# A nanobody against a corrinoid adenosyltransferase

A tyrosine on one of the target's helices is the landmark of this site, with small hydrophobic side chains nearby and an aspartate in an adjoining loop. The target is a corrinoid adenosyltransferase from the Microgenomates group, possibly just one domain of it, and the binder is a 112-residue nanobody. All structures and outcomes here are model predictions, untested by experiment.

Target sequence: MSIYTRTGDNGTTSLFGGKRVLKSDLLVETYGIIDELSSFLGLLIFYIKNKSDKKDVTAIQKDLYLIMGNLAGARTNLNPLDKRIAQFEKEIDLLENQLPPLSQFVLPQGSIVSIYAHICRTICRRAERNFVRYYNSQKSKQKNFKSILSYFNRLSDYLYIKARQYNKNKKEEMRV

Starting nanobody: EVQLVESGGGLVQAGGSLRLSCVASGITIGDRLLAWYRQPPGNERDWVATIILRHTFYADSVKGRFTVSRDNAKNTLYLQMNSLEPEDTATYYCWDNSDSIWGQGTLVTVSS

Predicted starting complex, target first:
Amino acid sequence: MSIYTRTGDNGTTSLFGGKRVLKSDLLVETYGIIDELSSFLGLLIFYIKNKSDKKDVTAIQKDLYLIMGNLAGARTNLNPLDKRIAQFEKEIDLLENQLPPLSQFVLPQGSIVSIYAHICRTICRRAERNFVRYYNSQKSKQKNFKSILSYFNRLSDYLYIKARQYNKNKKEEMRV
Amino acid sequence: EVQLVESGGGLVQAGGSLRLSCVASGITIGDRLLAWYRQPPGNERDWVATIILRHTFYADSVKGRFTVSRDNAKNTLYLQMNSLEPEDTATYYCWDNSDSIWGQGTLVTVSS
């Protein structure tokens, strides 16, 4: 049994006073979460000091717009997503070599820029979950949807490692 | 029962303009993903434009010439078509993603 499959599409309908949650509503919901993610990435960019990082996060917003257009019916080339995924993997590998290994539960607190990177990470994971539900609801699965799935998965990993990088002192010893 | 009814098609000279309407009943169009498609004679149905939330998307062939919009008070989706070309000749359909409902279509003929 897949963790991606929810039992009973109509369970959410009873919770919402008779409003049905249809398979096509999964697309609209996913779209809205991606839009929300892009908005919070804008807030993250506001707090980023490093010019190179600002450019990288802006490029992510452009990737999200490409995904949103594709979901809306545009026949766009998604090859830029594959290139971005490779960039994420390279950056993650580099930063993992520079940061202490993951060992224990790390609270999402610290610098303001680290906190917003974590907020974006959690929104990205919600977008991924909803996209998986939408993807699994399709009778015929399009090849380019796998690029979108991989993109969200890797983006959340990227945001996590960047949140660690932005948080030079990961301990909570400084209470101001 | 959910219905979408297109209107506003007709014969127009190249360079002219038309505004198509799609009136919805049985649903509230609200923030739904709504789209225009067109089927040129003897061809498959092609995507033209989409509106979802506050965003609009256009096929490359119509970008800059067509504008999709909606009026929630009238429960109506619009397609403003400017600078029409003979290649725009098609039956135009509106489509509601949530219920997977098509309109009946409205014919647009652009003469050279």

Numbering is sequential along each chain and follows no antibody scheme. The tyrosine is target Y31, which the binder's CDR2 meets with I52, L53, H55 and F57. Binder T50 and framework W47 lie against target A72 to A74, binder L33 in CDR1 rests on target L27, and binder S98 in CDR3 hydrogen-bonds to target D25. Each candidate makes its changes in the binder and is compared with the parent sequence, the best design up to that point.

## The surface from D25 to A72

For the CDR1 change L33->M, predicted affinity is flat. The leucine packs on target L27, while the longer, more flexible methionine also reaches target A72. The extra reach brings no clear benefit here, and the change is not kept.

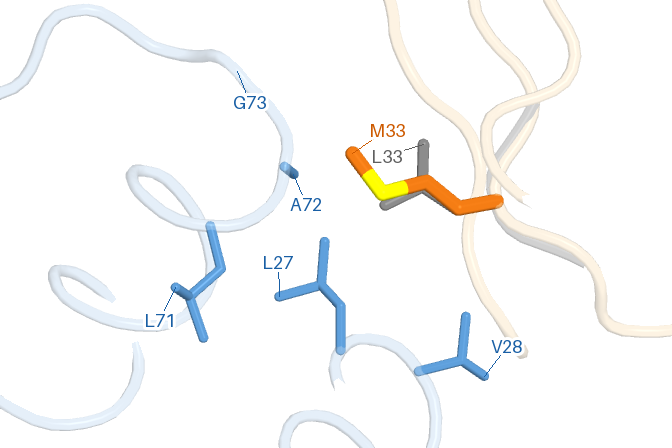
L33->M with target L27, V28 and A72, showing the old side chain in gray, the new one in orange and target residues in blue. Here and below, any dashes link polar atoms that lie close in one sampled model; only those that persist from model to model count as bonds in the text.

When F57->Y and N97->M are introduced together, predicted binding is greatly weakened. In the parent sequence, F57 lies against target Y31, Y65, M68, G69 and A72, while N97 in CDR3 only grazes target S24 and L27. The candidate has no reliable bound arrangement. A hydroxyl may be hard to accommodate in that largely nonpolar patch, but the methionine could equally be responsible.

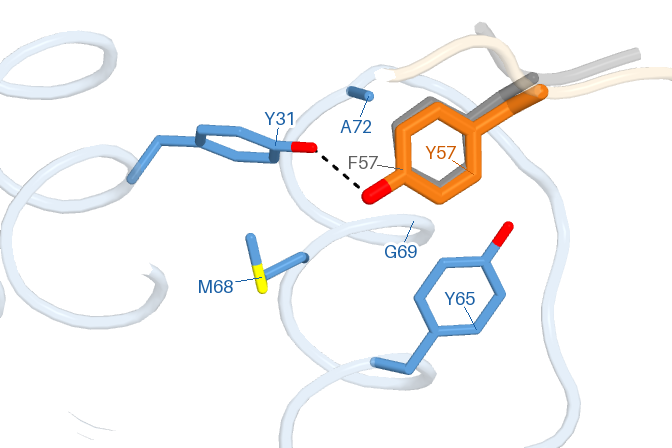
F57->Y with target Y31, Y65, M68, G69 and A72.

The binder bearing N97->H and S98->R is predicted to engage the target more tightly than the parent sequence does. Where the asparagine hardly made contact, H97 hydrogen-bonds to target D25 and packs on D25 and L27. R98 gives up the serine's hydrogen bond to D25, but lies against that residue and bonds to the backbone of target K23. A hydrogen-bonding ring and a positive charge plausibly suit an acidic neighbor, though their contributions cannot be separated. Both are carried forward.

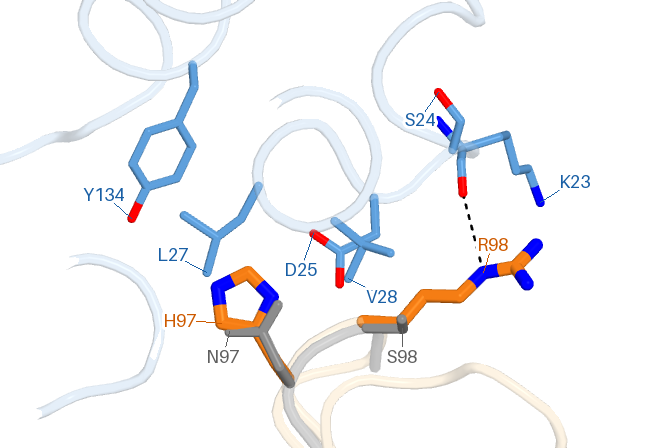
N97->H and S98->R with target K23, S24, D25 and L27.

Summary for H55->Y with H97->M: a large predicted setback. In the parent sequence, each histidine both packs and hydrogen-bonds, H55 with target Y31 and H97 with target D25. The candidate cannot be placed on the target with confidence. Methionine cannot replace the bond to D25, and tyrosine may be too long for position 55. Both candidates with M97 fare badly, but each carries another change.

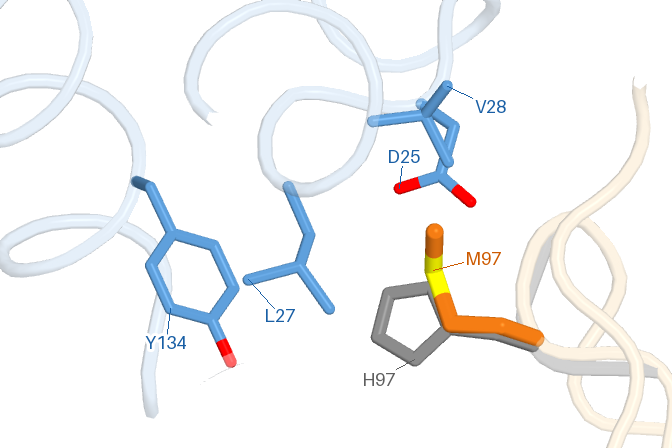
H97->M, overlaid on the parent's pose, with target D25, L27 and V28.

Next come L33->N and F57->G, for which modelled binding worsens sharply and no dependable pose emerges. Asparagine puts a polar amide where leucine covered target L27, and glycine removes the ring that spanned target Y31 to A72. Loss of hydrophobic packing is a likely cause, at either position or both.

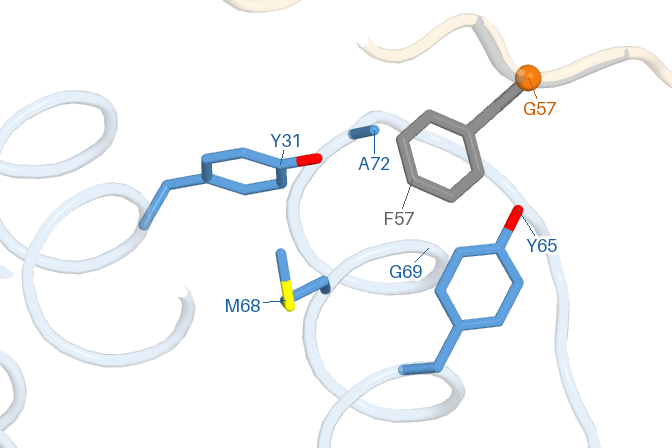
F57->G, overlaid on the parent's pose, with target Y31, Y65, M68, G69 and A72.

L33->M, now alongside H97 and R98, is predicted to be probably tighter than the parent sequence. As before, methionine keeps the leucine's contact with target L27 and adds A72, so its contacts do not explain the different outcome. Binder H97 also touches L27, and the two side chains may work better together. M33 is carried forward.

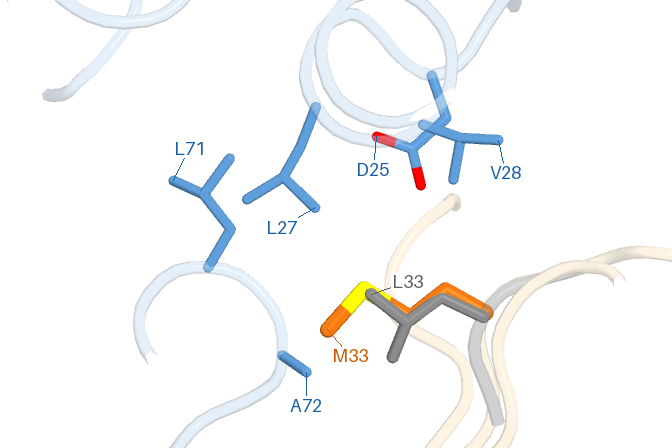
L33->M with target D25, L27, V28 and A72.

## Position 52 and the CDR3 edge

With I52->M and R98->A, predicted affinity is far down. M52 packs on target V28 and Y31, as the isoleucine does. R98 lies along target K23 and D25 and bonds to the K23 backbone, whereas A98 offers only a hydrogen bond from its own backbone to target S24. The binder shifts, and its H97 loses both its bond and its packing with D25. This points toward a loosened CDR3, although M52 may contribute.

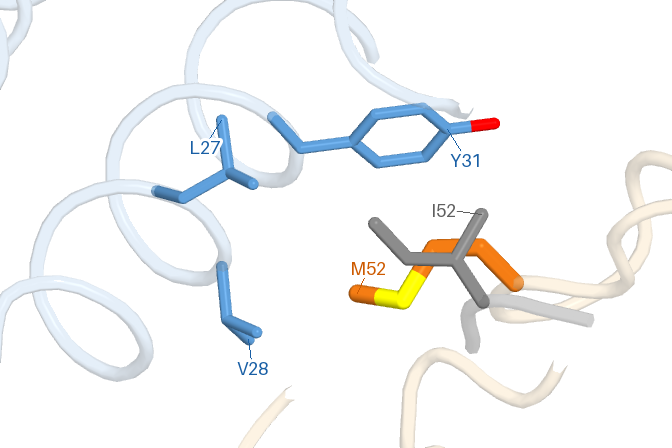
I52->M with target L27, V28 and Y31.

When I52->L and R98->Y enter the parent sequence, binding is expected to be much weaker. L52 keeps target Y31 but loses V28, and Y98 merely brushes target S24 and D25 in place of the arginine's contacts. Binder H97 also stops packing on D25. A new hydrogen bond from the backbone of binder T56 to target Y65 does not appear to compensate. A rigid ring may follow the target loop less well than a flexible chain.

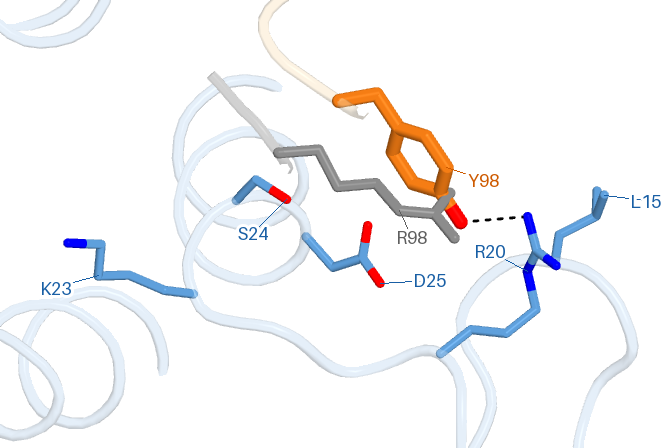
R98->Y with target K23, S24 and D25.

The binder bearing S100->R is predicted to engage the target about as tightly as the parent sequence does. This CDR3 serine has no lasting target contact, and the arginine only just reaches target Q138. Binder H97 loses its packing on target D25, so that loss alone need not be costly. The change is not kept.

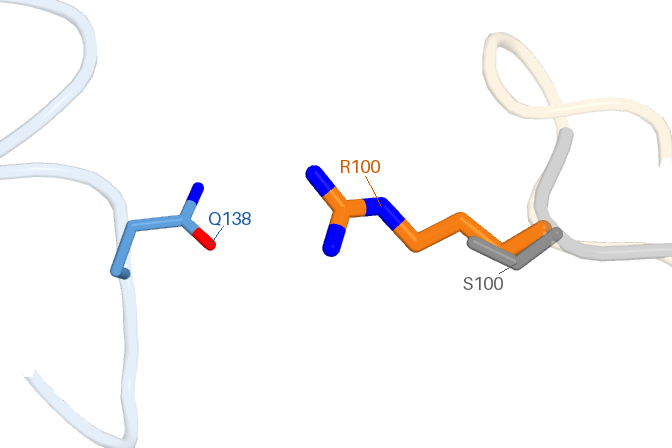
S100->R with target Q138.

## The CDR2 hairpin

Summary for T50->A with R54->K: a large setback in predicted binding. Alanine still packs on target A72 but lacks the hydroxyl with which threonine can bond to its backbone. Neither residue at position 54 contacts the target steadily, and binder H97 loses its packing on target D25. The missing hydrogen bond is a tempting explanation, but this pair does not isolate it.

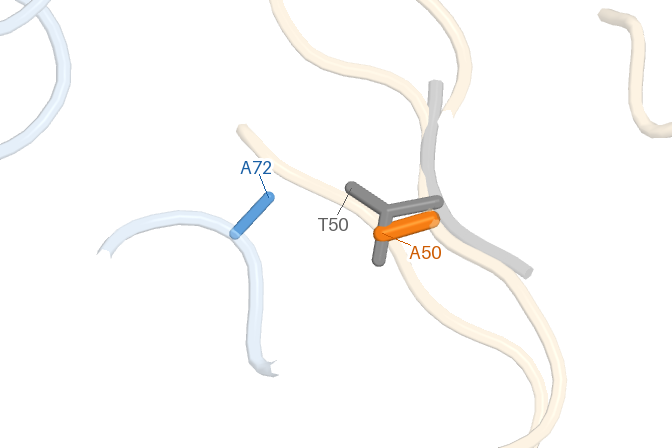
T50->A with target A72.

In the case of L53->R, computed binding worsens greatly. The leucine packs on target Y31, while the arginine only skims Y31 and G32. Across the interface, binder H97 and R98 both lose contact with target D25, and H97 packs on target S24 instead. A long, charged side chain seems a poor substitute for compact nonpolar packing here, and the disturbance extends to CDR3.

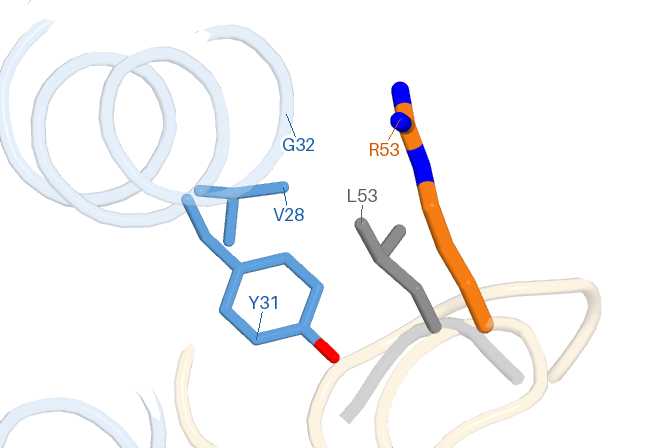
L53->R with target V28, Y31 and G32.

R54->K on its own is probably far looser than the parent sequence, according to the prediction. Both side chains are positive, and neither holds a steady target contact. The only contact lost is the packing of binder H97 on target D25, which S100->R also loses without penalty, so the contacts do not explain this result. It does mean that the earlier setback cannot be pinned on T50->A.

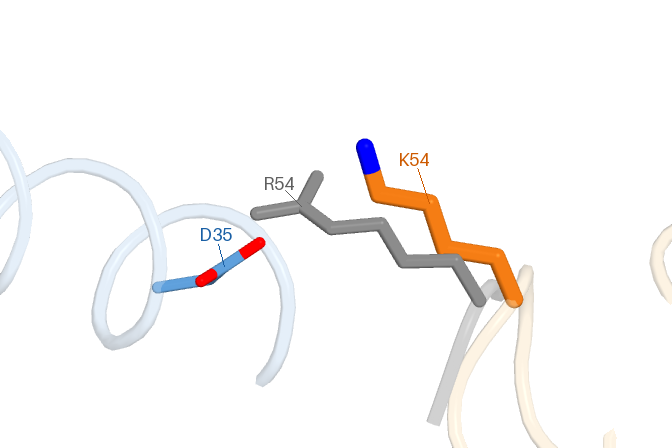
R54->K with target D35.

For T50->K, predicted affinity is far down, and no convincing complex is obtained. The threonine sits against target A72 and hydrogen-bonds to its backbone. Lysine is much longer and charged, and probably finds neither room nor an acidic partner there.

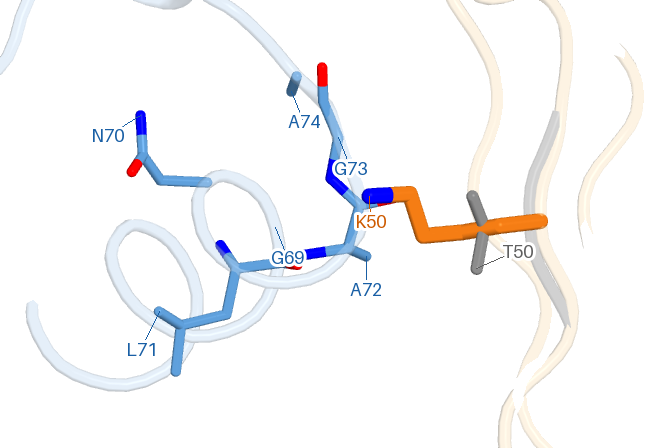
T50->K, overlaid on the parent's pose, with target G69, A72, G73 and A74.

When I52->L is paired with R98->L, modelled binding is weakened. L52 retains the packing on target V28 and Y31. L98 still lies against target K23 and D25, but has no charge and loses the bond to the K23 backbone. The setback is smaller than with Y98 beside the same L52, suggesting that preserved packing at position 98 helps. The remaining cost could come from either change.

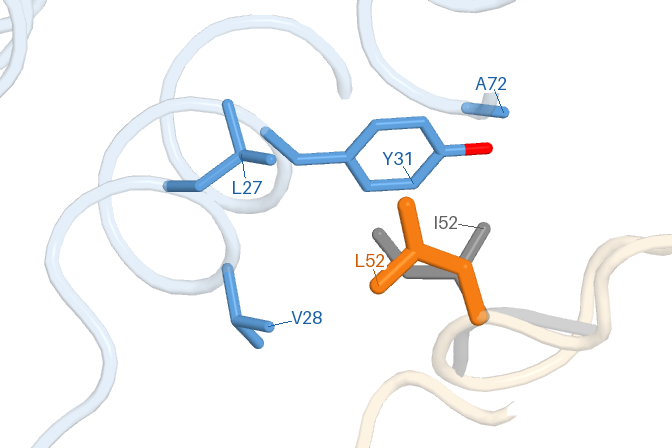
I52->L with target L27, V28 and Y31.

## Around Y31 and V28

The binder bearing R54->G and F57->W is predicted to engage the target more tightly than the parent sequence does. W57 keeps the phenylalanine's packing on target Y31, Y65, M68, G69 and A72 and adds a hydrogen bond to Y31, which an indole NH can supply. Binder M33 also gains contact with target V28. Position 54 still has no steady target contact, though glycine might ease the hairpin's turn. Tryptophan offers the more visible explanation, but neither change is isolated. Both are carried forward.

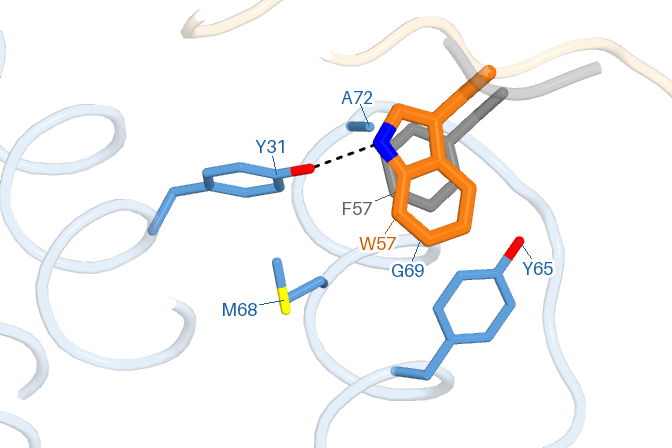
F57->W with target Y31, Y65, M68, G69 and A72.

Summary for T28->A: a neutral change in predicted binding. This binder CDR1 position makes no lasting target contact as either threonine or alanine. Binder M33 loses its contact with target V28 at no evident cost, and the change is not kept.

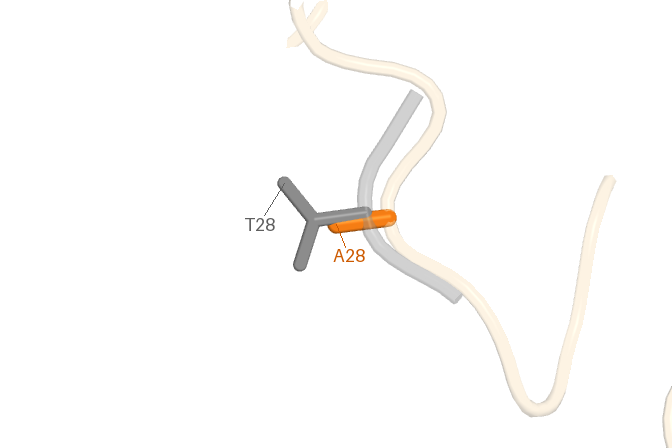
T28->A, with no target residue close enough to be drawn.

With I52->K, computed binding worsens sharply, and the binder has no trustworthy placement. The isoleucine packs on target V28 and Y31, and lysine would likely bury a charge against that hydrophobic surface. The parent sequence stands.

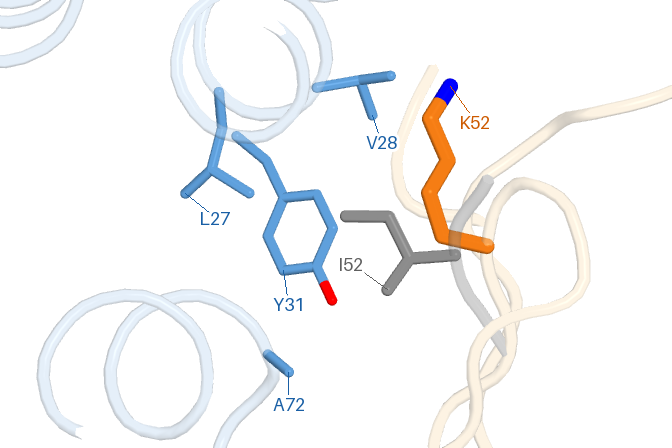
I52->K, overlaid on the parent's pose, with target L27, V28 and Y31.

## What the target wants

The best design combines L33->M, R54->G, F57->W, N97->H and S98->R. It is predicted to bind far better than the starting nanobody, with a confidently modelled interface.

Final sequence: EVQLVESGGGLVQAGGSLRLSCVASGITIGDRMLAWYRQPPGNERDWVATIILGHTWYADSVKGRFTVSRDNAKNTLYLQMNSLEPEDTATYYCWDHRDSIWGQGTLVTVSS

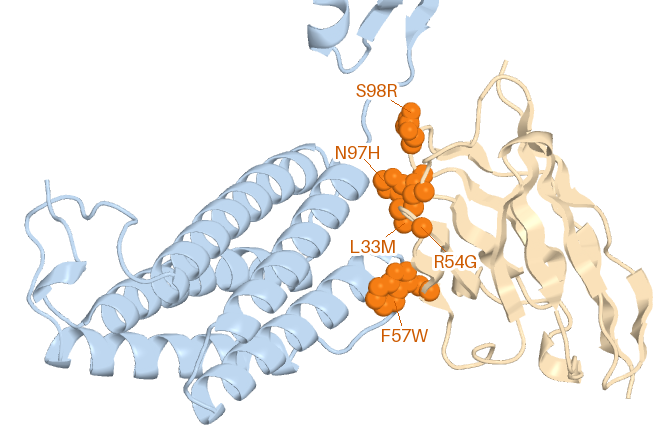
The final complex, with the target in pale blue, the binder in pale orange and side chains that differ from the start as orange spheres.

The predictions favor a hydrophobic center with well-placed hydrogen bonds. A large aromatic at binder position 57, tryptophan in the best design, covers the patch from target Y31 to A72, and both it and binder H55 bond to Y31. Nonpolar side chains suit binder positions 33, 52 and 53: M33 spans target L27, V28 and A72, I52 packs on V28 and Y31, and L53 now rests on V28. Binder T50 and W47 both bond to the backbone of target A72, although W47 is never varied.

At the acidic edge, the predictions favor binder H97 and R98 as a pair. In the final model both pack on target D25 and H97 bonds to it, while the arginine's earlier bond to target K23 is no longer seen. Binder positions 28 and 100 tolerate the changes tried, without gain.

The clearest things to avoid are lysine at binder positions 50 and 52 and arginine at 53, which put long, charged side chains into the packed center. Lysine at 54 is also disfavored, for reasons the contacts leave open. Replacing H55, H97 or R98, or stripping the ring from position 57, looks risky, though that evidence comes only from paired changes.